Nanobody design against a Hymenobacter dehydratase

The target is 4a-hydroxytetrahydrobiopterin dehydratase from Hymenobacter. The site is a mostly helical surface, with acidic side chains beside a hydrophobic patch and a loop at one edge.

Target sequence: MWLEQDNALTRSFRFKDFQTAFSFMTDVAEEAEYQEHHPWWSNEYNVVTFRLRTHDSGNSITAKDHQLAAAIDKLAEMYKATSA

Starting nanobody: EVQLVESGGGVVQPGGSLRLSCAASGFTVSSNSMYWYRQAAGIERELIASILRSGVTYYVDSVKGRFTISRDNSENTMYLQMNSLRAEDTGLYYCAKRNYLDGPFSDDKDSFFYWGQGTLVTVSS

The two are predicted to dock like this:
């Protein structure tokens, strides 16, 4: 579930291993390019963390952030993520 | 119009091999991320392999080392080479391509992808 923290949508996902997390991230990167909206994110081994907000709107949460979050959720389900 | 047509399914004994094909039209396979899904009876479709636009491949543990995904741009076709088949591999195999026209706010997971009609693989003695 995405949480609103410090004017950003925040969520972390845990995957089976690093290779799975990396495949998920690569798929997210392709989605981000399609949407022309890119996340702040970090990866530590099998955990990927996102913070989504829109700089052009005074670093606030916009429809673009929700649009990317929805795609990230579907991709995470595909790769069998659990909450981290 | 995007279309995907799977072929190559059939009946095979355990330990056997099959090669599935996914013939594509309306887009170029090498310029798109593509996926293989499997549906066993009474279970929702599950991702088993992908080949991303970048060339990165992914396999679930249950098929890793036995299945190989590939694509041939000259035939505009994606393949799944399946070796060392097991009874658990029985199911309907679908290929898929991302549907970027579907809005990300839709909960319809069938609209997240374009799907083929599936090809049946039966592994039994």
């Amino acid at each position: 579930m995405w949480l609103e923290q410090d004017n950003a949508l925040t969520r972390s996902f845990r995957f089976k291993d690093f290779q799975t997390a990396f495949s998920f991230m690569t798929d997210v990167a392709e989605e981000a390019e399609y949407q022309e909206h890119h996340p702040w994110w970090s990866n530590e081994y099998n955990v990927v963390t996102f913070r989504l907000r829109t700089h052009d709107s005074g670093n606030s949460i916009t429809a673009k952030d929700h649009q990317l979050a929805a795609a990230i959720d579907k991709l995470a389900e595909m790769y069998k993520a659990t909450s981290a | 119009e995007v279309q995907l047509v799977e072929s190559g399914g059939g009946v095979v004994q355990p330990g056997g091999s099959l090669r599935l094909s996914c013939a594509a039209s309306g887009f170029t396979v090498s310029s798109n991320s593509m996926y293989w899904y499997r549906q066993a009876a009474g279970i929702e479709r599950e991702l088993i392999a992908s080949i991303l636009r970048s060339g990165v491949t992914y396999y679930v543990d249950s098929v890793k080392g036995r299945f190989t995904i590939s694509r041939d741009n000259s035939e505009n076709t994606m393949y799944l080479q399946m070796n060392s088949l097991r009874a658990e591999d029985t199911g309907l195999y679908y290929c898929a391509k991302r549907n970027y026209l579907d809005g990300p706010f839709s909960d319809d997971k069938d609209s997240f992808f374009y799907w083929g009609q599936g090809t049946l693989v039966t592994v039994s003695s």

Numbering runs sequentially along each chain rather than by an antibody scheme, and residues are the nanobody's unless marked as the target's. At the start, S33 and Y35 in the first binding loop, CDR1, hydrogen-bond to target E30 and D27 respectively. In CDR2, L52 and Y58 lie along the helical stretch from target T20 to D27. In CDR3, R98 pairs with target E31, while F112 covers target K74, L75 and M78.

All structures and binding outcomes here come from prediction, and none from experiment. Each candidate is built from and compared with the reference, the best design so far.

1. Y58M/R98N comes out far behind in the prediction. In the reference, Y58 rests against target T20, S23 and Y79, and R98 forms a salt bridge with target E31. Methionine lacks the flat ring and asparagine lacks the charge. Either loss could explain why the candidate cannot be placed reliably on the target.

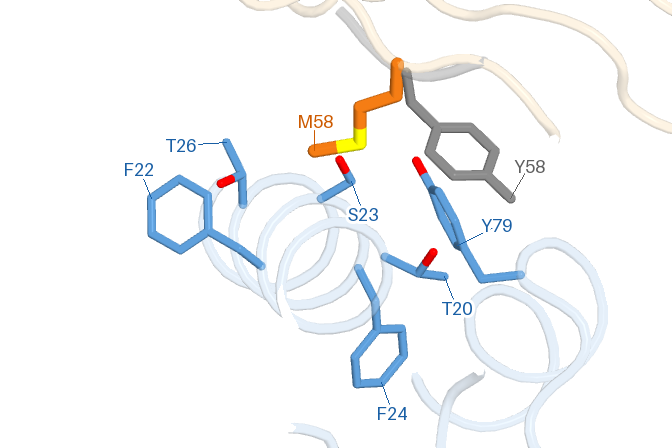
Y58M is laid onto the earlier pose, with the old side chain gray, the new one orange and target residues, including T20, S23 and Y79, blue. Throughout, dashed lines are the polar contacts of just the one model drawn; the text counts only contacts that most of the models share.

2. Y35H/Y58R leaves predicted binding about the same, though in a different pose. Y35 meets target D27 and M78, whereas H35 only grazes target E30. R58 trades the tyrosine's packing for a salt bridge with target E31. The new charge pair may offset the lost contacts, but the starting design remains the reference.

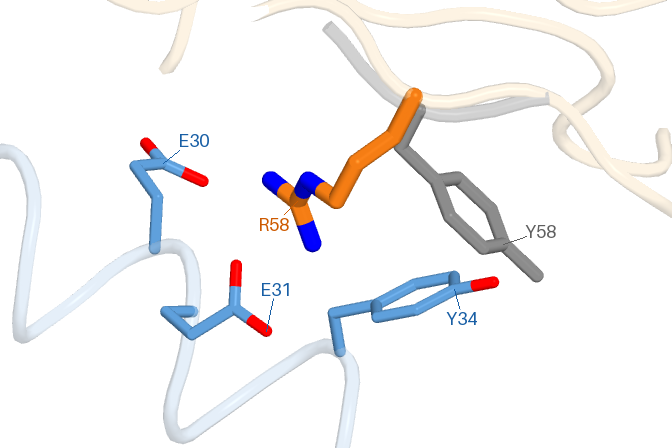
Y58R appears with target E30, E31 and Y34, the old binder laid onto the new pose.

3. With T57I/D102T, the modelled interaction gets stronger, and both mutations enter the reference. Position 57 in CDR2 goes from brushing target Q19 and S23 to brushing only the latter, and position 102 in CDR3 has no consistent contact before or after. The gains lie elsewhere: V56 meets target F22, and R98 forms a salt bridge with target D27. Removing a negative charge may suit this acidic site, but the mutated residues' own contacts do not explain the result.

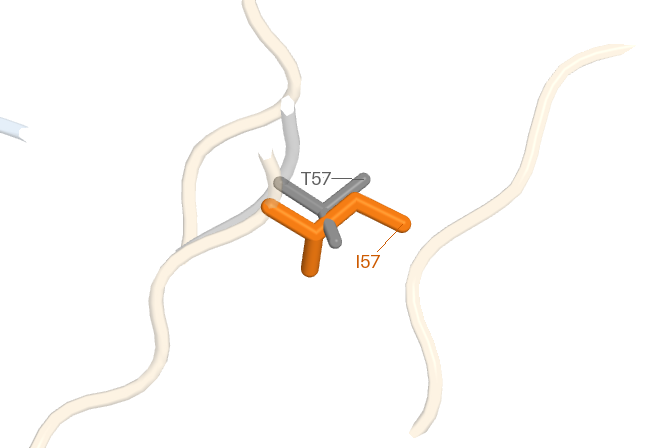
T57I is shown with no target residue near enough to draw.

4. Y35I/S50W/S54Y/F113K underperforms badly in silico and yields no dependable pose. Isoleucine cannot keep the hydrogen bond from Y35 to target D27, and lysine puts a charge where F113 touches the nonpolar target M78. In CDR2, S50 skims target Y79 and S54 skims target T26 and E30, so large rings there may crowd the interface. These possible causes cannot be separated.

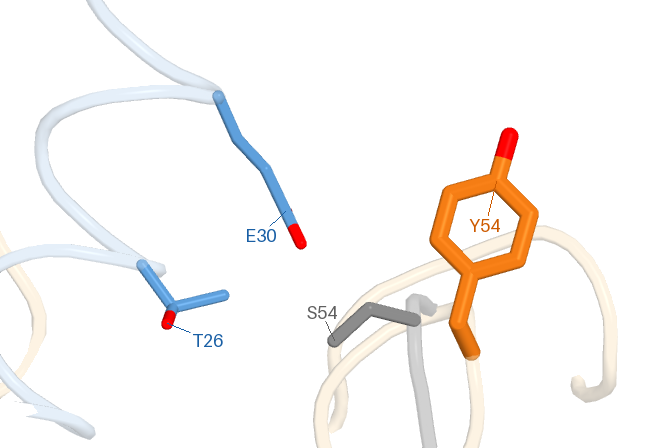
S54Y is overlaid on the earlier pose beside target T26 and E30.

5. For L52D/V56Q/P104I/F105Y, predicted binding is much weaker. L52 lies against target T26 and D27, while D52 hydrogen-bonds to the threonine and leaves the aspartate. Repulsion between the acids is plausible, and R98 also loses its bridge to target D27. Q56 keeps target F22 but loses target S23. In CDR3, I104 retains target A71, but both positions give up packing against target Q67 and A70. New hydrogen bonds, from the I104 backbone to target K74 and from Y105 to target Q67, apparently do not compensate.

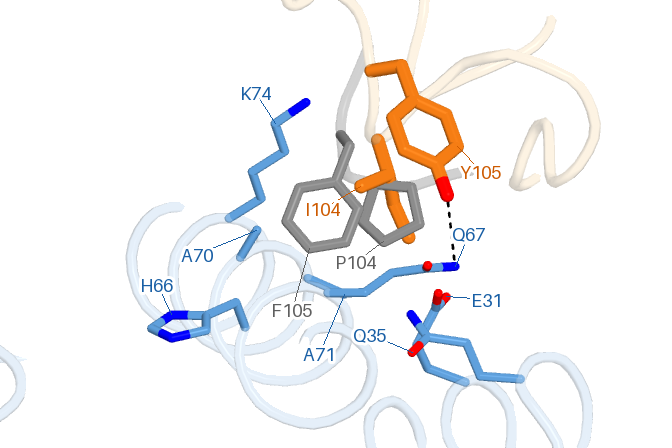
P104I/F105Y is shown among target H66, Q67, A70, A71 and K74.

6. Y58T/Y100M makes the modelled interaction far weaker, with no clear binding geometry. Threonine is probably too short to span target T20, S23 and Y79 as Y58 does. In CDR3, Y100 hydrogen-bonds to target E30 and holds target Y34 through packing and a backbone hydrogen bond. Methionine offers neither its ring nor its hydroxyl.

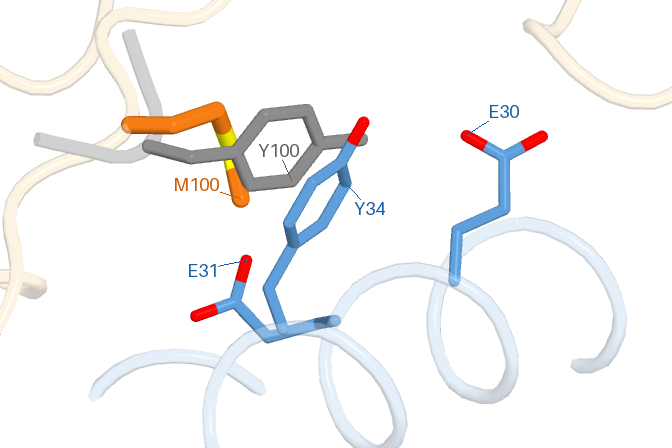
Y100M is drawn with target E30, E31 and Y34.

7. Y35K/F105L falls far behind in the prediction, and its placement is uncertain. Lysine might seem a natural partner for target D27, but Y35 both hydrogen-bonds to that acid and leans on target M78, a double role that a flexible, charged chain may fill poorly. Leucine also replaces the F105 ring beside target H66, Q67 and A70, so the cause is not isolated.

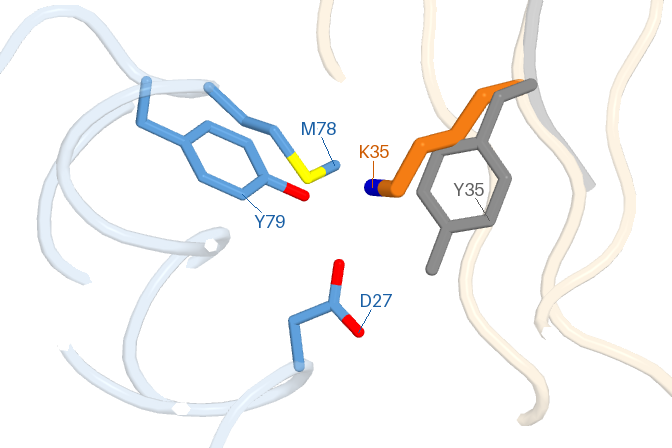
Y35K is set onto the earlier pose near target D27, M78 and Y79.

8. L52A/I57T/L101I/F105P underperforms in silico. A52 only grazes target T26, giving up leucine's fit against target T26 and D27, while position 57 stays marginal. In CDR3, I101 gains a backbone hydrogen bond to target E31 and contact with target A71, and P105 keeps only target A70. T102 now meets target Y34, but the links from R98 to target D27, the Y100 backbone to target Y34 and P104 to target Q67 disappear. These losses, with the smaller residue at 52, may outweigh the gains.

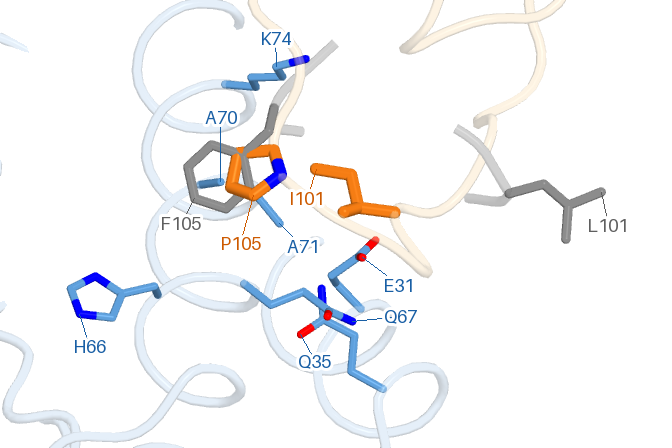
L101I/F105P appears with target E31, A70 and A71, the old binder laid onto the new pose.

9. With Y35H/L52Y/F105Q/F112D, predicted binding is much weaker, and no trustworthy pose emerges. Aspartate is a poor chemical match for the surface under F112, formed by target K74, L75 and M78, despite the lysine's charge. The candidate also alters two residues touching target D27, Y35 and L52, and removes the ring beside target Q67, so several changes may contribute.

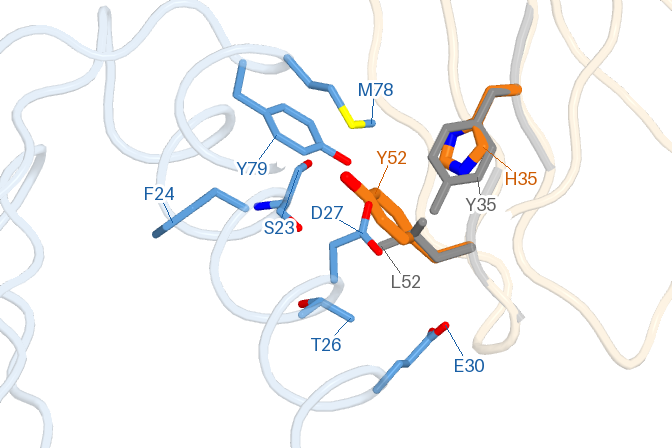
Y35H/L52Y is overlaid on the earlier pose with target T26, D27, M78 and Y79.

10. Y58T/L101R comes out far behind in the prediction, without a settled pose. L101 has only a glancing contact with target Y34, so arginine removes little there, although it adds length and charge. Y58T again takes the ring away from target T20, S23 and Y79. Its presence in two large setbacks makes it the likelier cause.

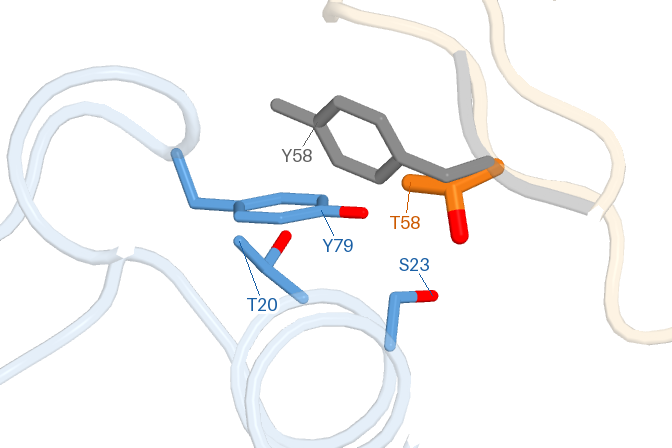
Y58T is placed on the earlier pose beside target T20, S23 and Y79.

11. V29I/F105P/K109I/F113L outperforms the reference in silico and replaces it. Position 29 in CDR1 stays off the target, and I109 in CDR3 just reaches target K74. P105 only brushes target H66 and A70, where phenylalanine packs closely, and L113 loses target M78. F112 gains target A71, but Y35 loses packing with target D27, V56 leaves target F22, and Y100 loses its backbone bond to target Y34. The contacts do not explain the improvement. Proline may help shape the loop, though it also appears in the unsuccessful candidate 8.

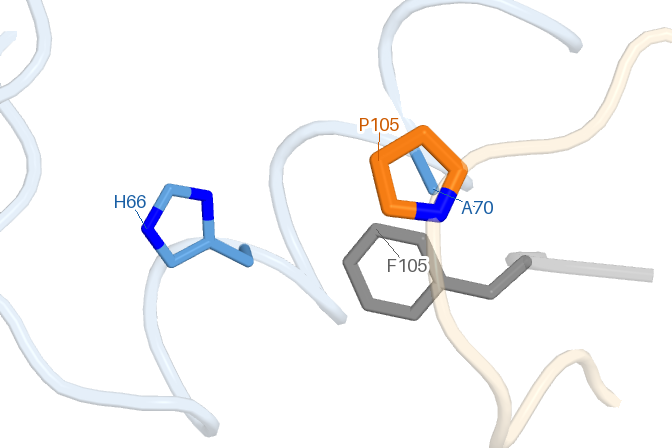
F105P appears with target H66 and A70, the old binder laid onto the new pose.

12. R53V/D108L makes the modelled interaction much weaker, leaving the pose unresolved. R53 in CDR2 lies against target E30 and hydrogen-bonds to it through the backbone, while D108 in CDR3 only skims target K74. Valine removes a positive charge beside an acid, and its branching could disturb the backbone bond. R53V therefore has more to disrupt, although this pair alone cannot establish the cause.

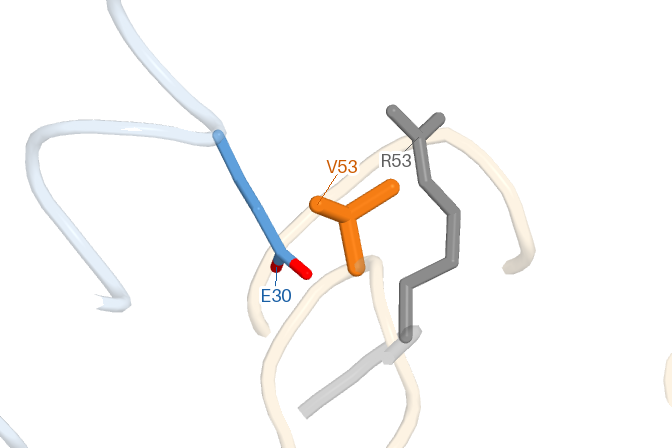
R53V is shown next to target E30.

13. R53P/Y58N/R98K/Y100R underperforms severely in silico and cannot be positioned with confidence. Proline has no backbone NH to donate to target E30. The rings of Y58, beside target Y79, and Y100, against target Y34, both vanish. Lysine keeps the charge of R98 but may not bridge target D27 and E31 together as arginine's broad tip does.

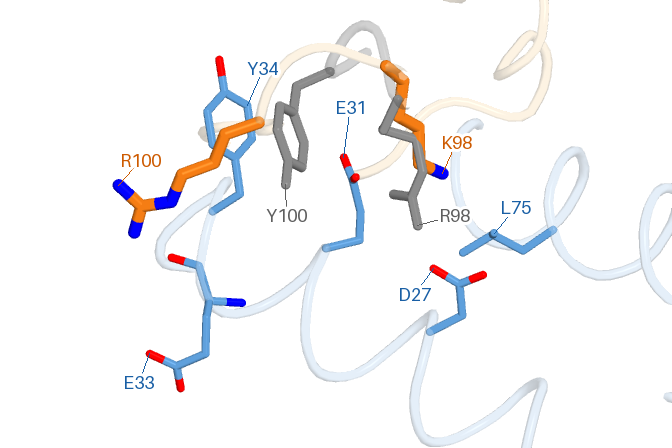
R98K/Y100R is laid onto the earlier pose near target D27, E31, Y34 and L75.

14. For Y35F/L52I/S106M/D107T, predicted binding is far weaker, with no reliable pose. Phenylalanine keeps a ring for target M78 but lacks the hydroxyl that bonds to target D27, and isoleucine changes the shape offered to target T26 and D27. In CDR3, S106 has no lasting contact, while D107 makes a backbone hydrogen bond to target K74. The missing hydroxyl is a plausible cause, but it is not tested alone.

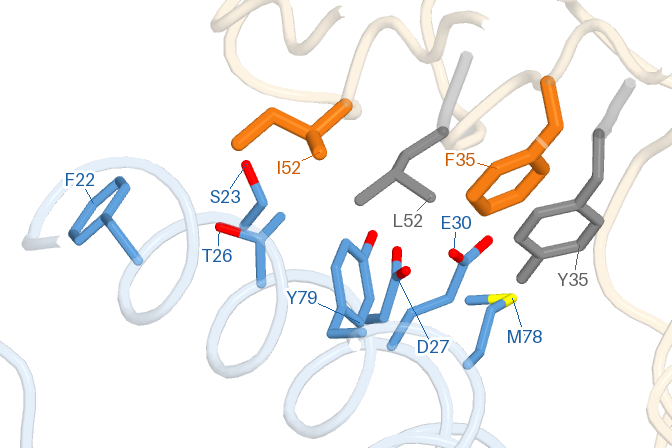
Y35F/L52I is drawn with target T26, D27 and M78.

15. L52Y/S54R/T102D/S106A comes out behind in the prediction. Y52 adds hydrogen bonds to target Y79 and the backbone of target S23, and S50 also bonds to target Y79. D102 trades packing against target Y34 for hydrogen bonds to target Y34 and Q67, while A106 hardly reaches target K74. However, R54 loses both of serine's hydrogen bonds to target E30, and V56 and D61 lose packing with target T26 and K16 respectively. The new polar contacts seem not to repay those losses.

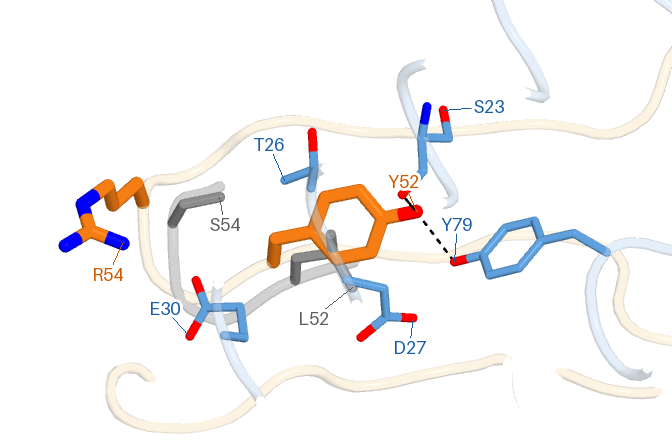
L52Y/S54R is shown with target S23, T26, D27, E30 and Y79.

16. With L101I/D108L, the modelled interaction gets stronger, and this candidate becomes the reference. I101 keeps leucine's contact with target A71 and adds a backbone hydrogen bond to target E31, as in candidate 8. L108 gives up only a faint contact with target K74. The new bond may reflect a better-seated loop, though either mutation could supply the gain. That D108L is tolerated here points toward R53V as the problem in candidate 12.

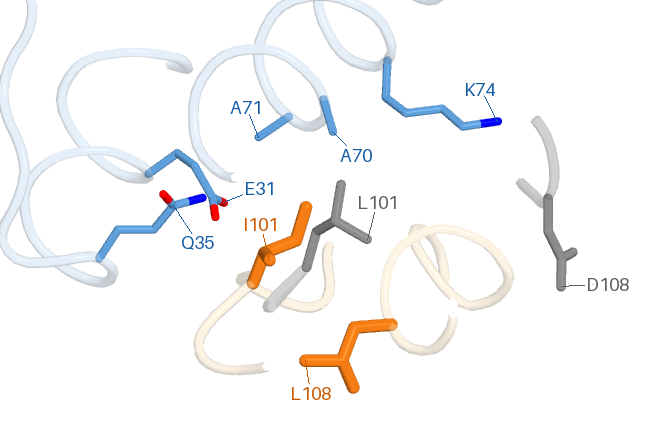
L101I/D108L is drawn near target E31, A71 and K74.

17. S33T/R53V lands far behind in the prediction and has no well-defined pose. Both original residues hydrogen-bond to target E30, R53 through its backbone. Threonine keeps the hydroxyl but adds a methyl group that may not fit. A second large setback with R53V strengthens the suspicion that valine is unsuitable there, without clearing S33T.

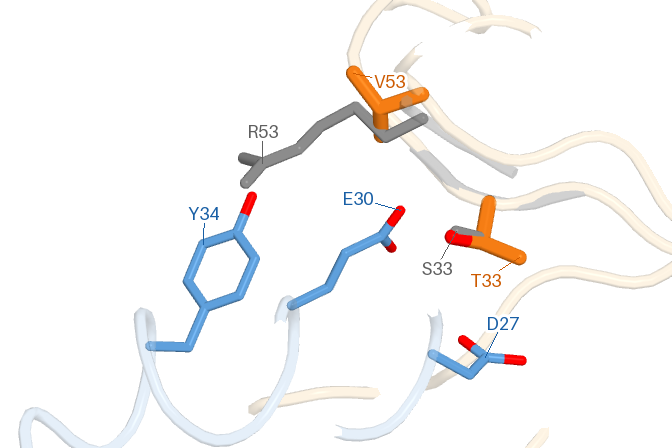
S33T/R53V is overlaid on the earlier pose with target D27, E30 and Y34.

The best design overall is candidate 16, which carries V29I/T57I/L101I/D102T/F105P/D108L/K109I/F113L. It comes out far ahead of the start in the prediction, and its interface is modelled with moderate confidence.

Final nanobody: EVQLVESGGGVVQPGGSLRLSCAASGFTISSNSMYWYRQAAGIERELIASILRSGVIYYVDSVKGRFTISRDNSENTMYLQMNSLRAEDTGLYYCAKRNYITGPPSDLIDSFLYWGQGTLVTVSS

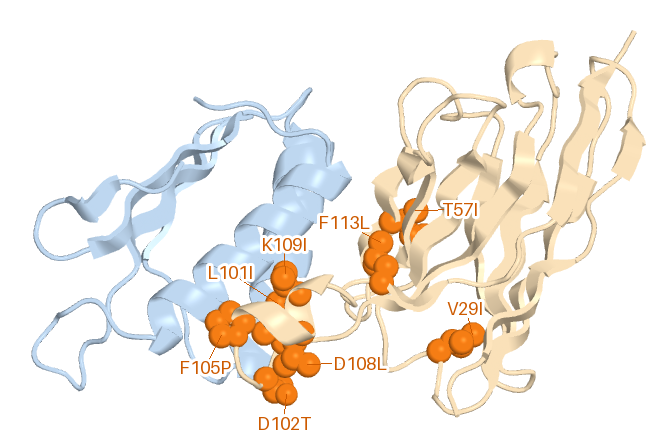
The final complex shows the target in pale blue and the nanobody in pale orange, with side chains that differ from the start as orange spheres.

The predictions favor a binder that meets the target's acidic D27, E30 and E31 with hydrogen-bond donors and positive charge. In the final model, Y35 bonds to target D27, and R98 bridges target D27 and E30. S33, Y100 and the backbones of R53 and S54 converge on target E30, while the I101 backbone reaches target E31.

Around this polar center, they favor aromatic and nonpolar side chains: tyrosine at 58 against target T20, S23 and Y79, leucine at 52 over target T26 and D27, tyrosine at 100 against target Y34, and phenylalanine at 112 across target A71, K74, L75 and M78. The improving candidates keep all of these and mostly change nearby CDR3 residues.

The changes to avoid appear to be replacing the tyrosines at 35, 58 or 100, reshaping L52, substituting R98, putting valine or proline at 53, adding bulk at 54, and placing acids at 52 or 112. Replacing Y35 and Y58 together breaks even only in a different pose. Because every candidate combines mutations, these preferences remain inferences from patterns in the predictions.